# Shaping a minibinder against ADP-ribose pyrophosphatase

The target is a bacterial ADP-ribose pyrophosphatase, an enzyme that hydrolyzes ADP-ribose.

Target sequence: MPEQVFPEPTVGVFIFSPAGEVLLLKSHKWPGRYVVPGGHVELGERLEEAAIREAKEETGLDIYDLTFVMFQEFIRDPAFWKPRHFIFFDYACRTDSLEVTLNDEAQEYVWVQPEAALHLPLDVYTRNSIERILAGRMS

The site centers on a target strand, Glu108 to Val112, and the following stretch through Pro121, which includes a short helix. Glu21, Lys26, Tyr34, Leu98 and Glu99 border it.

The 63-residue starting binder is: VSIRGNLSDESLRELLEAYEKAVEEGRRTGRKPPLRIRVRMPELSEESRRKIERMKELAREQQ

Predicted structure:
């Protein structure tokens, strides 16, 4: 397998409903785990632009009030379907609609209270960001 | 809490268990999740319906 040349910057987008629920997805790339919308930052793209684009592409949602949560280093963790080195840049944000239209990246979605989300099978990086959101000034 | 989504039966079971645990954790720590439970999944098994009703009762007791 050709190796990655560089770590790959990505965004993770924690989208909150008006009632304070967070959007979680299920995707074949993260078997058996709930994740958030997200993906690679493209050349020439700011992190917040990537977050807005990925949310729209994957869920159909328009998001606003983006707040940086944290960055995390994903270094060849077996939770992903193949070995990768990512840098996750996680953002919390809001939306006004609960009407999700998935593309082919994910097969299921749910709006869930973040406290209950901590009891789902989350990847550790999604869990870390939810915990920070709940503990911080964003709750 | 509204349960809105497009979930398999297995994922719905996971979600309902997660809410039950969150309610139990709130009892132990004094931290309460929002307690309004609405389910928008009309094709529920009878077992899932009973579990939802039990969780609504637990949520009321946390009020």
């Amino acid at each position: 397998m050709p190796e990655q040349v560089f770590p790959e910057p990505t965004v993770g987008v924690f989208i909150f409903s008006p009632a304070g629920e967070v959007l979680l997805l299920k995707s074949h790339k993260w078997p058996g785990r709930y994740v958030v919308p997200g993906g690679h930052v493209e050349l020439g793209e700011r992190l917040e632009e990537a977050a807005i684009r990925e949310a729209k592409e994957e869920t159909g949602l328009d998001i606003y009030d983006l707040t940086f949560v944290m960055f995390q280093e994903f270094i060849r963790d077996p939770a992903f379907w193949k070995p990768r080195h990512f840098i996750f840049f996680d953002y919390a944000c809001r939306t006004d609609s609960l009407e999700v239209t998935l593309n082919d990246e994910a097969q299921e979605y749910v709006w869930v209270q973040p406290e209950a989300a901590l009891h789902l099978p989350l990847d550790v990086y999604t869990r870390n960001s939810i915990e920070r959101i709940l503990a911080g000034r964003m709750s | 809490v509204s349960i809105r989504g497009n979930l398999s039966d297995e994922s719905l079971r996971e979600l309902l268990e997660a809410y039950e645990k969150a309610v139990e954790e709130g009892r132990r720590t004094g931290r309460k999740p929002p307690l309004r439970i609405r389910v928008r999944m009309p094709e529920l098994s009878e077992e899932s319906r009973r579990k939802i009703e039990r969780m609504k009762e637990l949520a009321r007791e946390q009020q």

All structures and binding changes here are a computational model's predictions, not observations. Each mutant is built on the running best and compared with it. Changed residues always belong to the binder, and their contact partners to the target.

## The N-terminal loop and its surroundings

Q: Arg4 touches Leu98 and pairs its backbone with Trp111, while Leu15 rests on Val110 and Val112. What does R4Y/L15I do?

A: It is predicted to be beneficial and becomes the running best. Tyr4 keeps both contacts and also lies against Trp111, perhaps because a flat ring suits that surface. Ile15 meets Tyr34, Val110 and Leu120, and binder Arg40 gains a salt bridge to Glu99. Neither change is tested alone here.

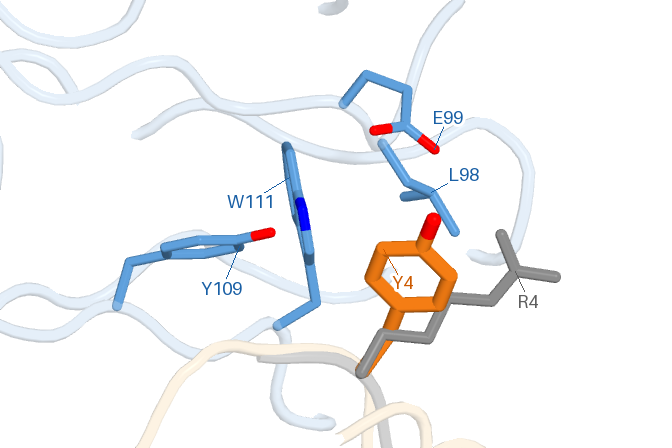
R4Y near target Leu98, Glu99, Tyr109 and Trp111, with the old side chain gray, the new one orange and target residues blue. In every panel, a dashed line is a polar contact in that particular model; the text goes by what most predictions agree on, which may be fewer bonds.

Q: Ser8 hydrogen-bonds to Glu108 through backbone and side chain, and Glu25 hydrogen-bonds to His119. How does S8W/E25R fare?

A: The mutant is predicted to be strongly deleterious, with no reliable bound arrangement. Tryptophan lacks serine's small hydroxyl and arginine reverses a charge, so either could be responsible.

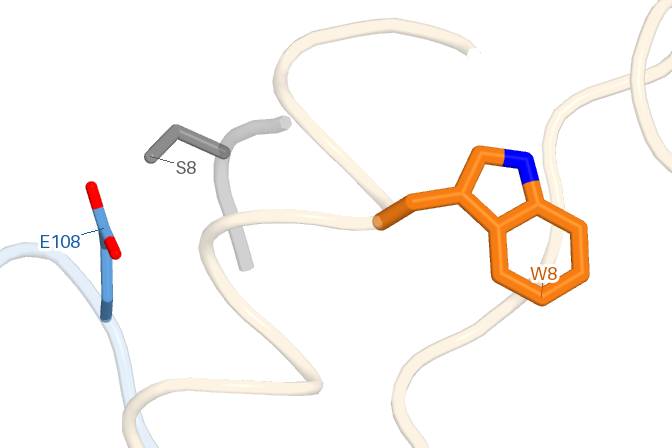
S8W laid onto the earlier pose, beside target Glu108.

Q: Leu44, in a loop, makes no lasting target contact. Does L44S matter?

A: It is predicted to be neutral and is not kept. Ser44 also stays clear of the target, which probably explains the indifference.

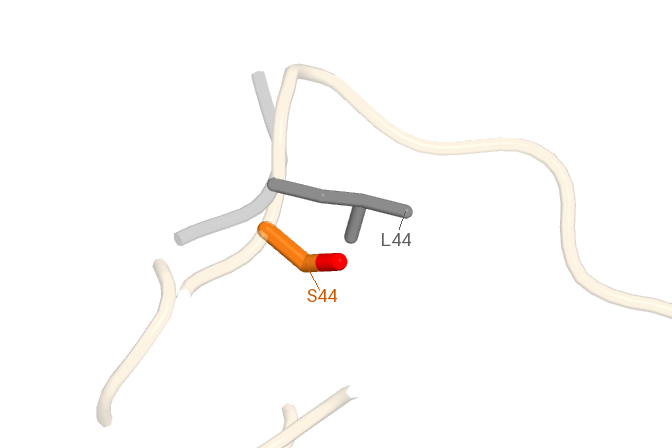
L44S, with no target residue close enough to draw.

## The first helix and its neighbors

Q: Glu25 hydrogen-bonds to His119. What happens with E25Q?

A: The prediction is neutral, so Glu25 stays. Glutamine makes the same bond, suggesting that it needs no negative charge.

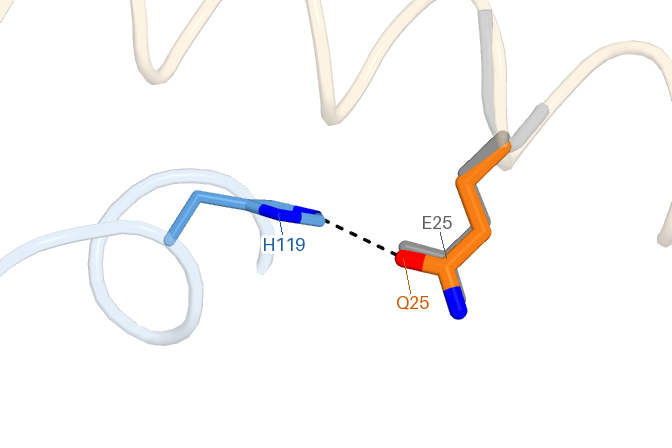
E25Q beside target His119.

Q: Leu7 touches Val110. Tyr19 covers Val112, Gln113 and Ala116 and hydrogen-bonds to the Gln113 backbone. What about L7E/Y19G?

A: This pair is predicted to be strongly deleterious, and no dependable complex emerges. Glutamate brings charge to a nonpolar contact, while glycine removes a ring and tends to loosen helices. Both are plausible causes.

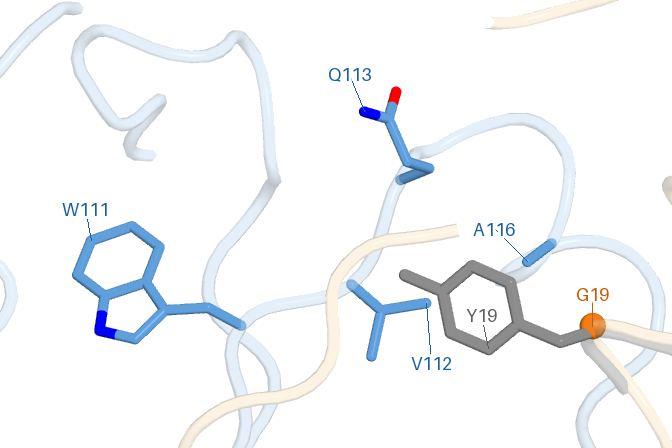
Y19G near target Trp111, Val112, Gln113 and Ala116.

Q: Neither Leu12 in the first helix nor Ile37 in the second strand steadily touches the target. What comes of L12V/I37V?

A: It is predicted to be strongly beneficial and becomes the running best. Neither valine contacts the target, but binder Ser2 and Tyr4 gain backbone hydrogen bonds to Glu21 and Tyr109, and Leu35 reaches Gln113. Binder Tyr19 loses Val112 and its bond to the Gln113 backbone. Smaller side chains may let the binder settle differently.

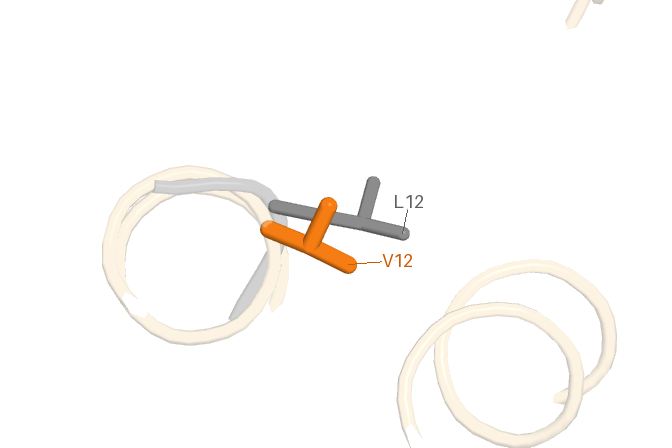
L12V, with no target residue within drawing range.

Q: Lys21 leans on His119, and Arg40 forms a salt bridge with Glu99. How does K21R/R40I compare?

A: The predicted effect is deleterious. Arg21 adds a hydrogen bond to the His119 backbone, but Ile40 loses the bridge, and the new backbone bonds from binder Ser2 and Tyr4 disappear. Those losses may outweigh the gain.

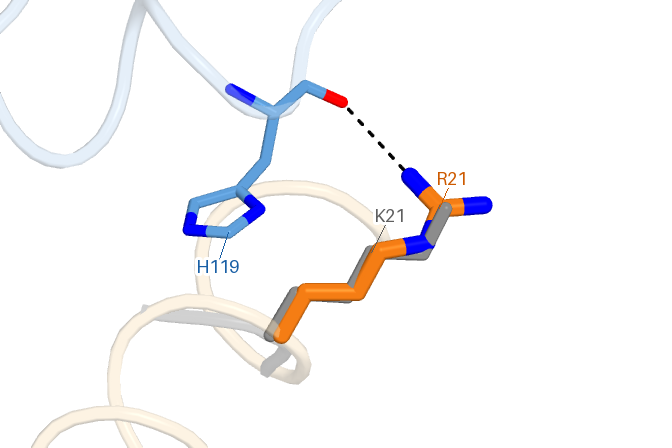
K21R beside target His119.

Q: Glu14 bridges to Lys26, hydrogen-bonds to Tyr34, and touches Tyr34 and Pro121. Gln62, in the second helix, has no steady partner. What does E14Q/Q62M bring?

A: It is predicted to be beneficial and is carried forward. Gln14 hydrogen-bonds to Lys26 and Tyr34 and still touches Pro121, while Met62 makes no steady contact. An uncharged amide may suit this partly nonpolar spot, though Met62 could contribute indirectly.

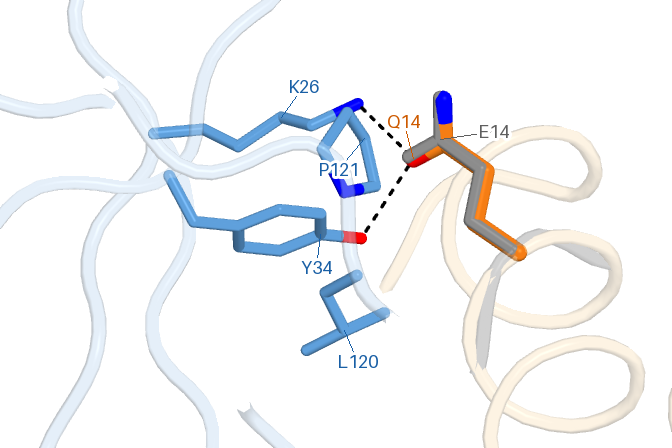
E14Q among target Lys26, Tyr34, Leu120 and Pro121.

Q: Leu7 now rests against Glu108 and Val110, and Glu25 still bonds to His119. What follows from L7K/E25A?

A: A strongly deleterious effect is predicted, with no trustworthy placement of the binder. Lysine may be a poor match for Val110, and alanine's side chain cannot hydrogen-bond.

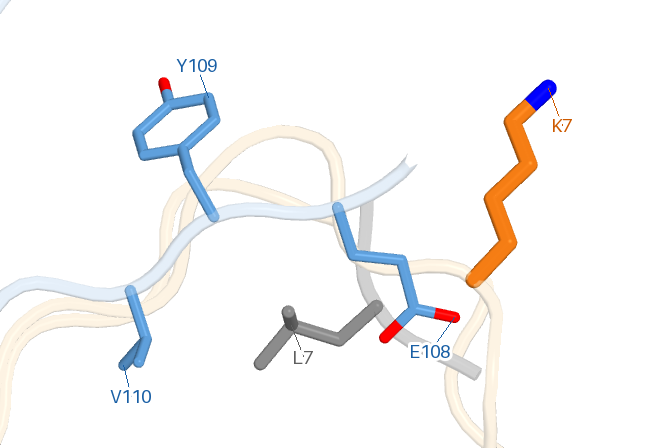
L7K near target Glu108, Tyr109 and Val110.

Q: Ala22 sits against Ala116, while Arg40 no longer holds a steady contact. How does A22Q/R40K do?

A: It is predicted to be strongly deleterious. Gln22 touches Glu115 and Ala116, and Lys40 bridges to Glu99. However, binder Leu7 loses Glu108 and Val110, and Tyr4 loses its backbone bond to Tyr109. The larger residue at 22 may lever the binder away from the strand.

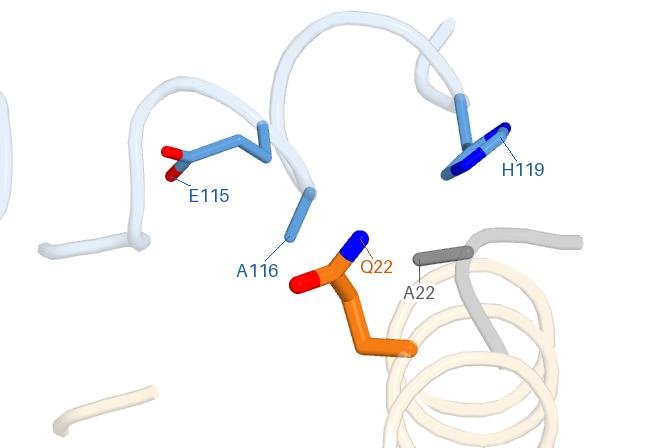
A22Q near target Glu115, Ala116 and His119.

## Along the target strand

Q: Tyr4 touches Leu98, Glu99 and Tyr109, also bonding to Tyr109 through its backbone. Ser8 bonds to Glu108. What is the effect of Y4F/S8Y?

A: The prediction is strongly deleterious, without a convincing bound structure. Both mutants with a ring at position 8 fare badly, hinting at limited room, but the lost Tyr4 hydroxyl could also matter.

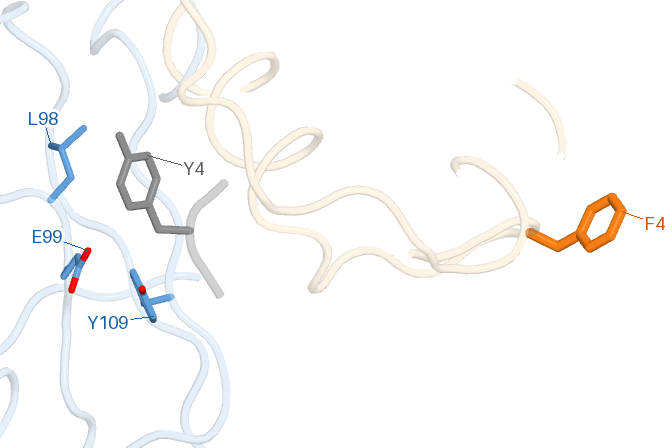
Y4F laid onto the earlier pose, near target Leu98, Glu99 and Tyr109.

Q: Leu7 contacts Glu108 and Val110, and Ser11 hydrogen-bonds to Glu108. Where does L7I/S11F lead?

A: It too is predicted to be strongly deleterious, leaving the binder's position uncertain. Phenylalanine removes a hydroxyl and may crowd a polar site, although isoleucine's different branching cannot be excluded.

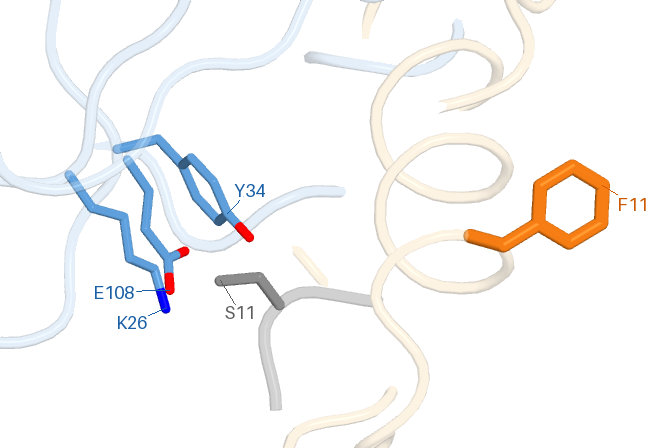
S11F laid onto the earlier pose, near target Lys26, Tyr34 and Glu108.

Q: Val1, in the first strand, hydrogen-bonds to Glu21 through its backbone. What does V1R do?

A: This single change is predicted to be strongly deleterious, and no reliable complex results. Despite the nearby acid, a long, charged side chain may fit worse than compact, strand-favoring valine.

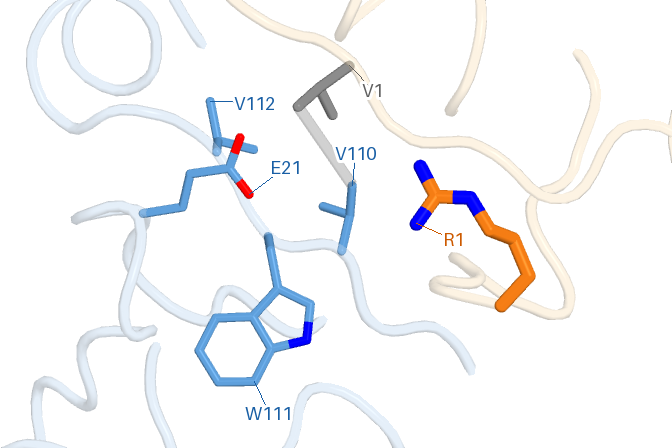
V1R laid onto the earlier pose, near target Glu21, Val110, Trp111 and Val112.

## Contacts flanking the strand

Q: Arg40 still lacks a steady partner. What does R40K do alone?

A: It is predicted to be deleterious. Lys40 forms a salt bridge with Glu99, so the contacts do not explain the loss. The larger drop with A22Q/R40K suggests that Gln22 adds harm of its own.

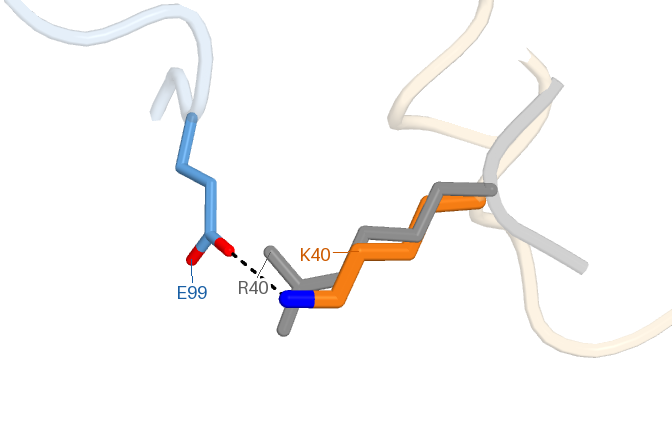
R40K beside target Glu99.

Q: Ile15 touches Val110. How does I15L, restoring the starting residue, fare?

A: Predicted to be beneficial, it becomes the running best. Leu15 contacts Leu120 instead, and binder Val1 gains Val112. Leucine's shape and greater helix preference may help. The earlier R4Y/L15I gain may therefore come from Tyr4, though the background differs.

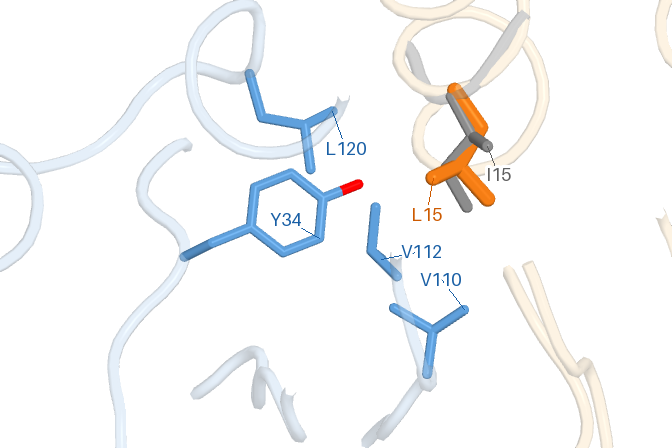
I15L among target Tyr34, Val110, Val112 and Leu120.

Q: Val1 now touches Val112 and makes backbone hydrogen bonds to Glu21 and Gln113. What about V1Y?

A: The change is predicted to be strongly deleterious. Tyr1 holds no steady contact, and binder Leu15 takes over Val110 from Leu7. As with arginine, bulk here seems to unseat the terminus.

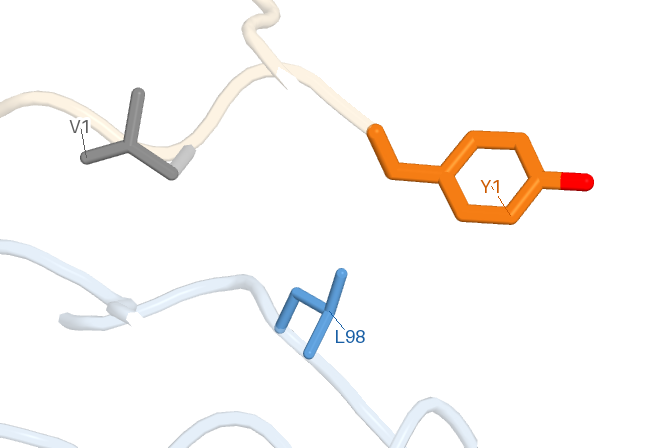
V1Y, with the old binder laid onto the new pose, near target Leu98.

Q: Glu25 bonds to His119, and Leu35, in a loop, rests on Gln113. What does E25S/L35F give?

A: It is predicted to be deleterious. Ser25 only grazes His119, while Phe35 keeps Gln113. Binder Tyr19 regains its earlier contacts, but Val1 loses Val112, and Ser2 and Pro34 lose backbone bonds to Glu21 and Gln113. Serine may be too short, or the ring may shift the binder.

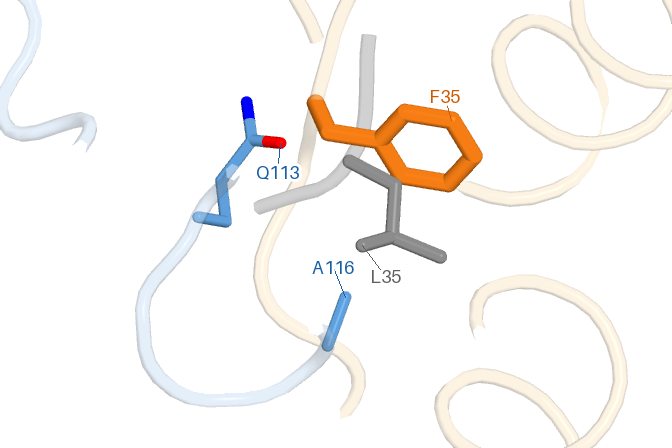
L35F near target Gln113 and Ala116.

## What this target wants

The best design overall carries R4Y/L12V/E14Q/I37V/Q62M. Its modelled interface is confident, and it is predicted to be a large improvement on the start.

Final sequence: VSIYGNLSDESVRQLLEAYEKAVEEGRRTGRKPPLRVRVRMPELSEESRRKIERMKELAREMQ

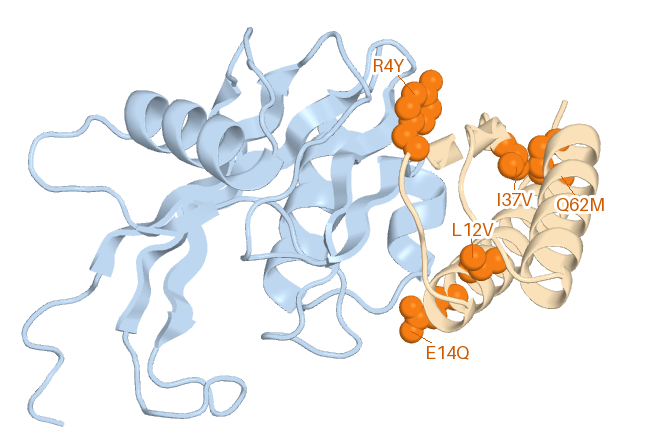
The final complex, with the target pale blue, the binder pale orange and side chains differing from the start as orange spheres.

The predictions favor a binder that follows the target strand closely. Compact Val1 sits against target Val112, Ser2 hydrogen-bonds to Glu21 and Trp111, and Tyr4 covers Leu98, Glu99 and Tyr109. Nonpolar Leu7 meets target Val110, while small, polar Ser8 and Ser11 bond to Glu108.

In the binder's first helix, they favor Gln14 by target Lys26 and Tyr34, leucine over isoleucine at 15 against Leu120, and Tyr19 and small Ala22 against Ala116. Glutamate or glutamine at 25 reaches target His119. The binder loop from Pro33 to Arg36 adds contacts with target Gln113 and Glu115. Away from the interface, the valine pair at 12 and 37 is also favored.

The clearest things to avoid are bulk at position 1 and lysine at 40. Evidence from paired changes also argues against rings at 8 or 11, charge at 7, glycine at 19 and a larger residue at 22. An added salt bridge alone does not guarantee better predicted binding.